Interviewer: An exposed phenylalanine stands out on a helix of our target, the FUZ/MON1/HPS1 first Longin domain-containing protein from a Candidatus Helarchaeota archaeon.

The target sequence is MDKITEVWIIENSGLCLFNHAIESKIDEILFSGFLSGIRTFLEEIGEKKLERLELGHSKLIFYNLDEFGLFIVLKSPKKTKDKYLEKKINEVTNKFVNLYGDQLLEHQKKKMPYNTEDFKDFRKTLEDDIFKENIEKNISSWLKSI

The starting minibinder, 75 residues long, is SPARRRRIRRAYARFRGQITRQVLRLVEQAGDDDPDYYIRFDRPDPEDAPVYRELDAAFNRNLRRAVRRRRRRRR

Structure prediction before any mutation:
């Protein structure tokens, strides 16, 4: 029930640096443009973070990485609990910054464009370190049901 | 603050059409006919709560109206 179906990491300009569909997929180009538009609106009103958007059958939660000119988005089924989403976006954010933070700062300081190839391996990190708990919970629940 | 509330309303007026159109394109791509669309903004300042409730209602009213209009044209 509580689960993540997609992960995005997006430049404030709207360029998608990383996308991983775990169970479903929204049109990547169209969606990143929409998210960039929402972020531009929030910046105009002095609001630096967009926490949550519900759209159709999906729920989206956002985290801004302003020091890197990026933001992270998680997509889930609408019924997923908000506290679960907040936990997961913090986990994804912390892992991403731990792995790539120095590299991201260097690119920002030198005003170099990001290269999407640099982040391809993050998919394995998400699967191994962050979403492994969902697999273990499913197995444990199944075993308890006997 | 009155000045902040005016700024928020002005920004909404500028972006309302664009955001609505972008949401409709996403809905069309997904093939989603669910009319219960919803945008919800997190509010870091309690003093802004009334204007955010107003904006949430206005966005969602516009979205529902636009979705119903598209459904009528497709049916």
């Amino acid at each position: 029930m509580d689960k993540i179906t997609e992960v995005w990491i997006i430049e404030n300009s709207g360029l998608c640096l990383f996308n991983h569909a775990i169970e479903s997929k929204i049109d990547e180009i169209l969606f990143s443009g929409f998210l960039s538009g929402i972020r531009t609106f929030l910046e105009e009103i002095g609001e630096k973070k967009l926490e949550r958007l519900e759209l159709g059958h999906s729920k989206l939660i956002f985290y801004n990485l302003d020091e890197f000119g990026l933001f992270i988005v998680l997509k889930s089924p609408k019924k997923t609990k908000d506290k679960y989403l907040e936990k997961k976006i913090n986990e994804v954010t912390n892992k991403f910054v731990n792995l790539y933070g120095d590299q991201l700062l260097e690119h920002q300081k030198k005003k170099m464009p990001y290269n999407t190839e640099d982040f391809k391996d993050f998919r394995k990190t998400l699967e191994d370190d962050i979403f492994k708990e969902n697999i273990e919970k499913n197995i444990s629940s199944w075993l308890k049901s006997i | 603050s009155p000045a902040r509330r005016r700024r928020i309303r002005r920004a909404y007026a500028r972006f309302r059409g664009q955001i609505t159109r972008q949401v409709l394109r996403l809905v069309e791509q997904a093939g989603d006919d669910d009319p219960d669309y919803y945008i919800r903004f997190d509010r870091p300042d309690p003093e802004d709560a009334p204007v955010y409730r107003e904006l949430d209602a206005a966005f969602n009213r516009n979205l529902r109206r636009a979705v119903r209009r598209r459904r009528r044209r497709r049916r």

What surrounds that phenylalanine?

Designer: It is target Phe41, on a greasy surface with Phe34, Ile38 and Ile45, beside a strand running from Arg52 to Leu55. The binder's first helix lies along this surface. Structures and outcomes here are all model predictions, so experiments might show something different.

Interviewer: The first trial is Phe15Leu, in that binder helix. The phenylalanine rests against target Thr40, Phe41 and Glu44.

Designer: Predicted affinity is lower, and the binder has no reliable placement. Leucine probably covers this patch less well than a broad ring.

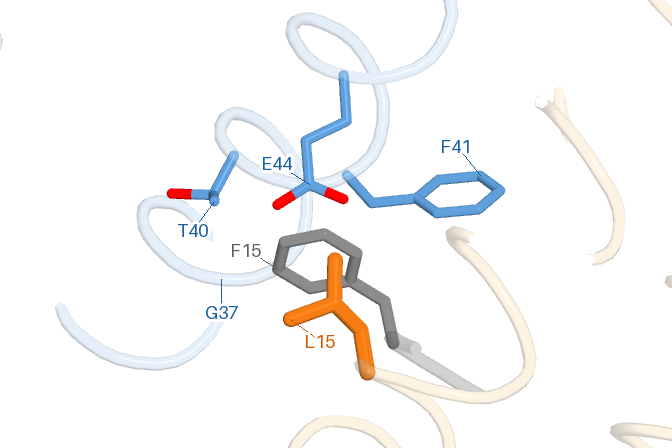
Phe15Leu beside target Thr40, Phe41 and Glu44, with the old side chain gray, the new one orange and target residues blue. Each close-up shows one of several predicted models, with close polar atoms joined by dashes; the description keeps to bonds found in a majority of the models.

Interviewer: Next come Val23Leu and Asp32Ala. The valine meets target Phe34 and Leu55, while the loop aspartate grazes target His57.

Designer: The pair is predicted to stabilize the complex and becomes the working design. Leu23 keeps only Phe34, and Ala32 makes no lasting contact. The contacts don't explain the gain, and neither substitution can take sole credit.

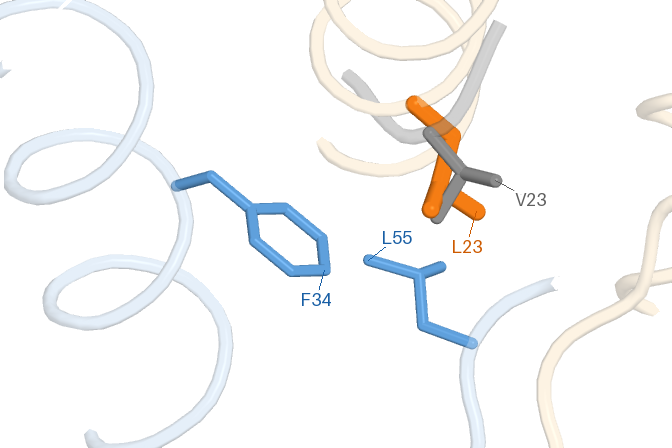
Val23Leu near target Phe34 and Leu55.

Interviewer: What about Tyr52Ala with Leu55Val, in the binder's second helix? The tyrosine touches target Ile45 and hydrogen-bonds to Glu47, and the leucine touches target Phe41.

Designer: They are predicted to be very harmful, leaving the docking uncertain. Both side chains shrink, so either may fall short of its partners.

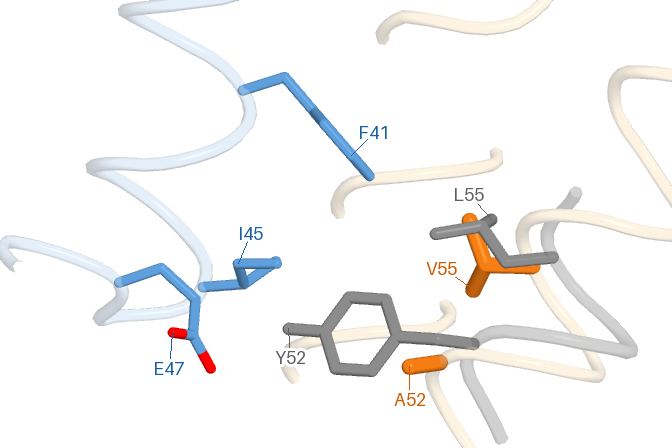
Tyr52Ala and Leu55Val near target Phe41, Ile45 and Glu47.

Interviewer: Arg14Trp replaces a first-helix arginine that forms a salt bridge with target Glu44.

Designer: It underperforms badly in silico, with no dependable binding mode. Tryptophan cannot pair charges with the glutamate, and its bulk may also interfere.

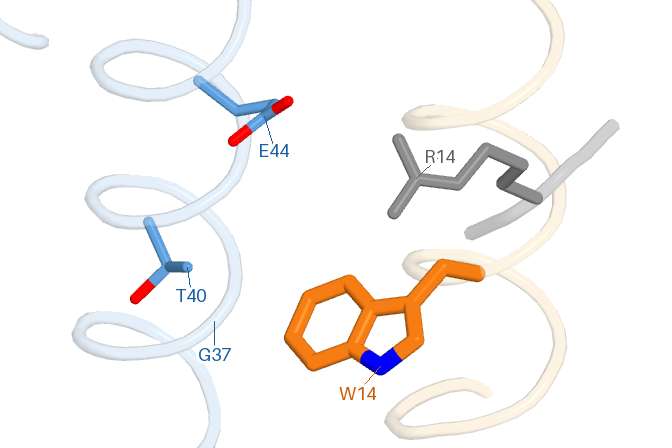
Arg14Trp near target Thr40 and Glu44.

Interviewer: How does Tyr52Arg fare, replacing the tyrosine against target Ile45 and Glu47?

Designer: It is predicted to destabilize the complex. The arginine keeps Ile45 and forms a salt bridge with Glu47, but binder Arg4 loses its own bridge to that glutamate, and binder Asp45 comes unfavorably close to it. Binder Asp42 also loses its bridge to target Arg52. The new charge pair seems to come at its neighbors' expense.

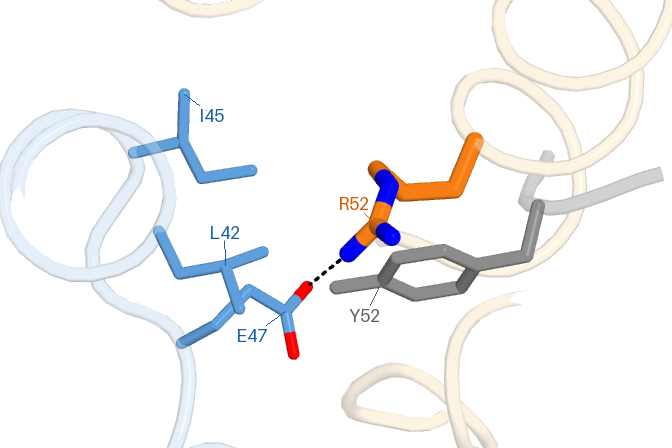
Tyr52Arg near target Ile45 and Glu47.

Interviewer: Leu26Trp changes a first-helix leucine nestled among target Leu30, Phe31 and Phe34.

Designer: Predicted affinity is much lower, and no convincing complex emerges. The indole may be too large for that space.

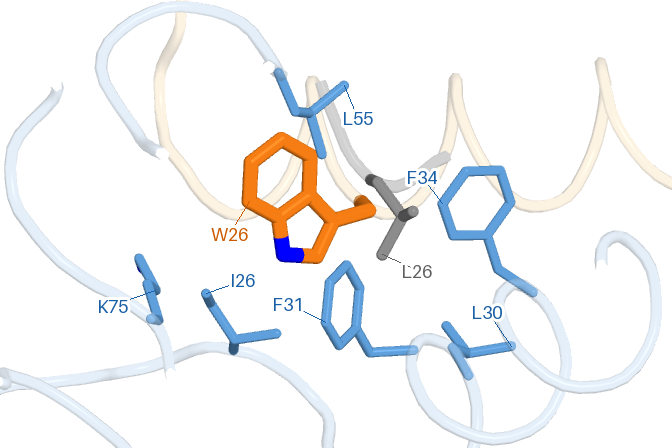
Leu26Trp near target Leu30, Phe31 and Phe34.

Interviewer: Now Ile19Pro with Arg40Lys. The isoleucine contacts target Ile38 and Phe41. The arginine, on the binder's strand, holds target Glu54 through a backbone hydrogen bond and a salt bridge.

Designer: This combination is predicted to destabilize the complex severely, and its arrangement is unresolved. Proline tends to disrupt helices, making it the likelier cause, though the lysine isn't tested alone.

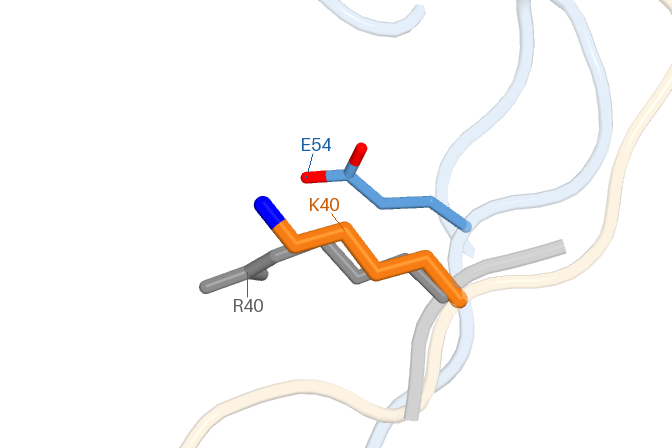
Arg40Lys beside target Glu54.

Interviewer: And Leu26Phe, at the leucine among target Leu30, Phe31 and Phe34?

Designer: It is predicted to be very harmful, with no trustworthy placement. Both aromatics fare poorly here, suggesting that the hollow suits leucine's size and flexibility.

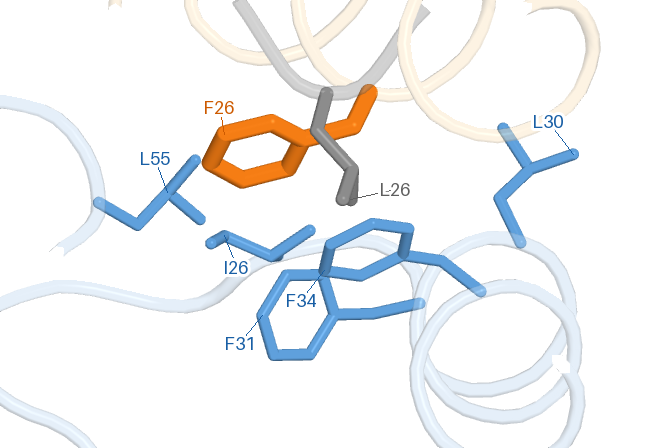
Leu26Phe near target Leu30, Phe31 and Phe34.

Interviewer: Gln22Val comes with Asp34Tyr. The helical glutamine hydrogen-bonds to the backbone of target Gly33 and touches Phe34. The loop aspartate hydrogen-bonds to target His57.

Designer: Together they underperform by a wide margin in silico, and the binder's position becomes unclear. Valine suits helices poorly and tyrosine is far bulkier than aspartate, so either could be responsible.

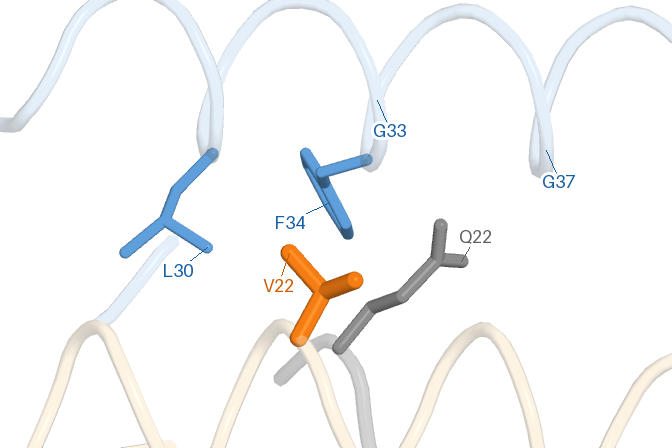
Gln22Val near target Gly33 and Phe34.

Interviewer: Consider Ile39Val with Leu55Arg. The strand isoleucine meets target Leu53 and Leu55, and the binder's own Leu55 meets target Phe41.

Designer: Predicted affinity falls sharply, without a credible docking. One substitution trims a hydrophobic side chain and the other brings charge to a greasy surface. Their effects can't be separated.

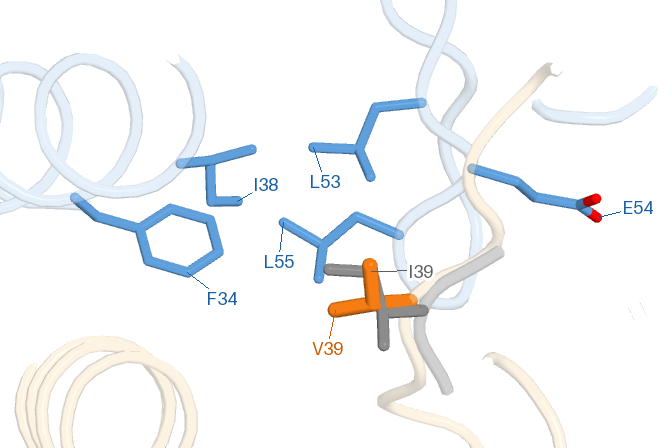
Ile39Val near target Leu53 and Leu55.

Interviewer: What does Tyr52Glu do to the tyrosine's hold on target Ile45 and Glu47?

Designer: It is predicted to be harmful. The glutamate leaves Ile45 and sits near Glu47, where like charges should repel. Binder Arg40 also loses its backbone bond to target Glu54. With either charge faring worse, a neutral ring that donates a hydrogen bond seems the better match.

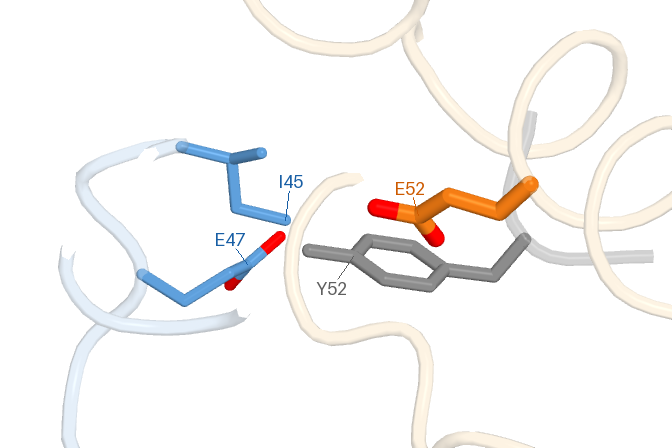
Tyr52Glu near target Ile45 and Glu47.

Interviewer: Asp42His lies just past the binder's strand. The aspartate has a backbone hydrogen bond and a salt bridge with target Arg52.

Designer: It is predicted to stabilize the complex greatly, and joins Leu23 and Ala32 in the working design. Histidine keeps the backbone bond and close contact, trading the salt bridge for a hydrogen bond. Its ring may lie well against the arginine's flat end. Yet binder Phe41 loses target Ile38 and Leu53, so the contacts don't account for so large a gain.

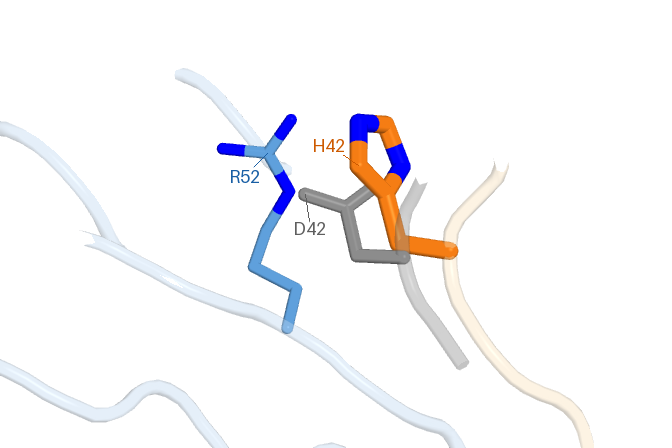
Asp42His beside target Arg52.

Interviewer: Ile19Val removes a methyl group from the side chain against target Ile38 and Phe41.

Designer: Predicted affinity is far lower. Valine only brushes target Phe34 and Ile38 and no longer reaches target Phe41, which binder Phe59 also loses. The shorter side chain probably loosens the hydrophobic center.

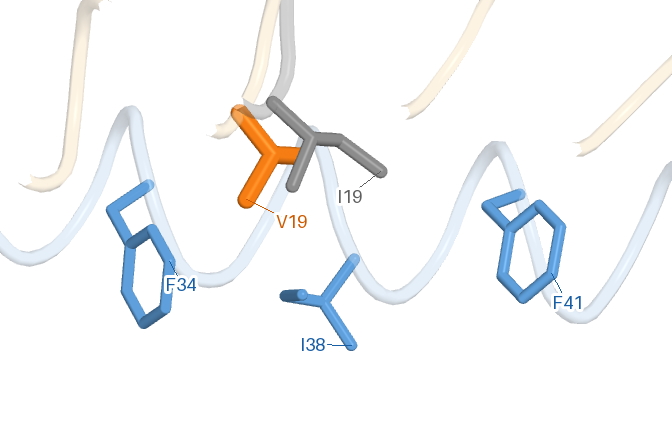
Ile19Val near target Phe34, Ile38 and Phe41.

Interviewer: Another trial pairs Ile19Val, at that same contact, with Tyr38Pro. This loop tyrosine hydrogen-bonds to target Glu54, Lys78 and the backbone of Gly56.

Designer: The pair underperforms heavily in silico. Valine again makes only glancing contact, proline keeps just a backbone bond to Gly56, and binder Arg40 loses its salt bridge to Glu54. Since the valine is so costly alone, proline's share is uncertain.

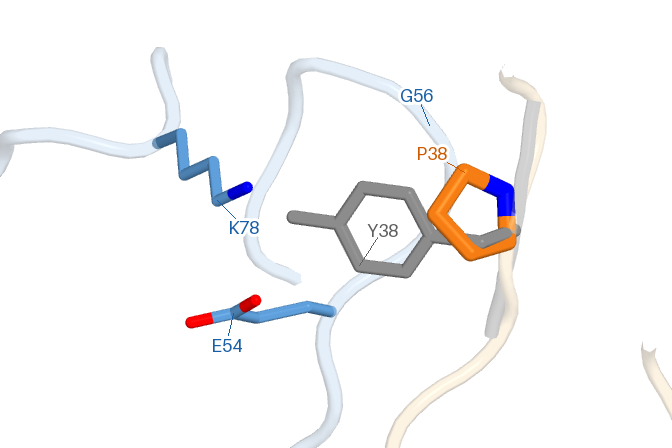
Tyr38Pro near target Glu54, Gly56 and Lys78.

Interviewer: How about Ala30Leu, late in the first helix, where alanine skims target Ile26?

Designer: It is predicted to destabilize the complex substantially. Leucine makes fuller contact with Ile26, which doesn't explain the loss. Perhaps the extra bulk strains this edge.

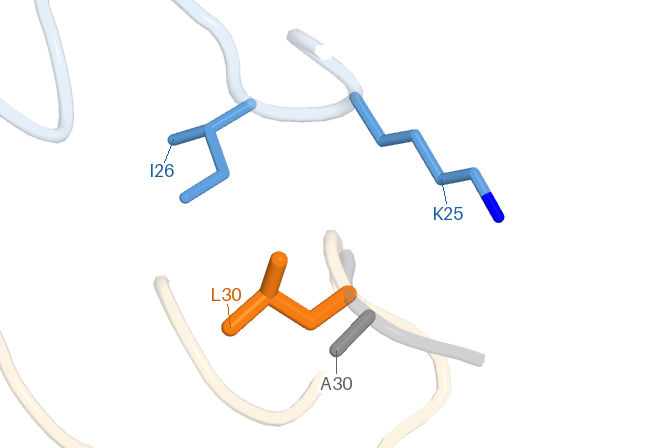
Ala30Leu near target Lys25 and Ile26.

Interviewer: Take Gln22Leu with Arg25Gln. The glutamine bonds to target Gly33's backbone and touches Phe34, while the arginine lies against target Leu30.

Designer: They are predicted to be harmless but bring no clear gain, so the working design stays. Leu22 rests on Gly33 and Phe34, and Gln25 keeps Leu30. Hydrophobic contact may make up for the missing hydrogen bond.

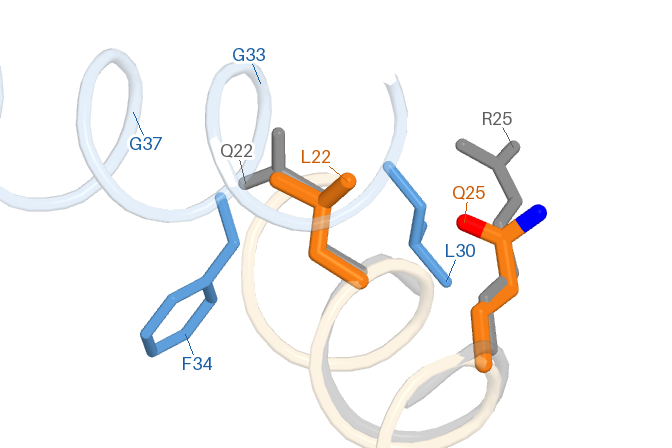
Gln22Leu and Arg25Gln near target Leu30, Gly33 and Phe34.

Interviewer: And Tyr38Trp with Arg40Tyr? The tyrosine bonds to target Glu54, Gly56 and Lys78, and the arginine forms a salt bridge with Glu54.

Designer: Predicted affinity is much lower. The new residues stay in contact and keep their backbone-to-backbone bonds, but the side-chain hydrogen bonds and salt bridge disappear. Binder His42 also loses its side-chain bond to target Arg52. This edge seems to need polar partners, though neither substitution is isolated.

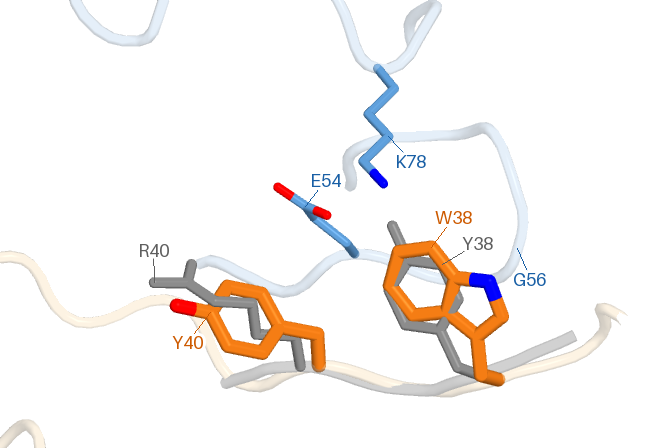
Tyr38Trp and Arg40Tyr near target Glu54, Gly56 and Lys78.

Interviewer: Which design comes out best overall?

Designer: The one carrying Val23Leu, Asp32Ala and Asp42His. It far outperforms the start in silico, with a confidently modelled interface.

Its sequence is SPARRRRIRRAYARFRGQITRQLLRLVEQAGADDPDYYIRFHRPDPEDAPVYRELDAAFNRNLRRAVRRRRRRRR

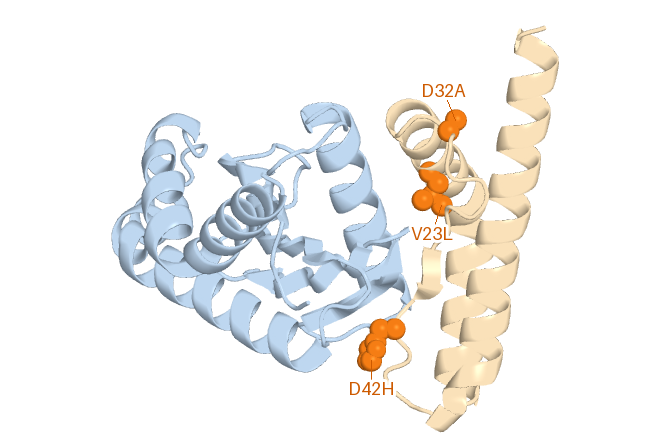
The whole final complex, with the target pale blue, the binder pale orange and side chains that differ from the start as orange spheres.

Interviewer: So what does this target want from a binder?

Designer: The predictions favor closely fitted hydrophobic side chains along the target's helical face: an aromatic ring at binder position 15 and isoleucine at 19 against target Phe41, supported by binder Leu55 and Phe59, with leucines at 23 and 26 against target Phe34. At the rim, they favor binder Arg14 opposite target Glu44 and Tyr52 opposite Glu47. Along the target's strand, they favor backbone pairing, with binder Tyr38 and Arg40 supplying polar partners for Glu54, and His42 meeting target Arg52.

Binder positions 22 and 25 tolerate leucine and glutamine together. The predictions argue against shrinking 15 or 19, enlarging 26 or 30, putting a charge at 52, or trading the rim's polar bonds for aromatic bulk.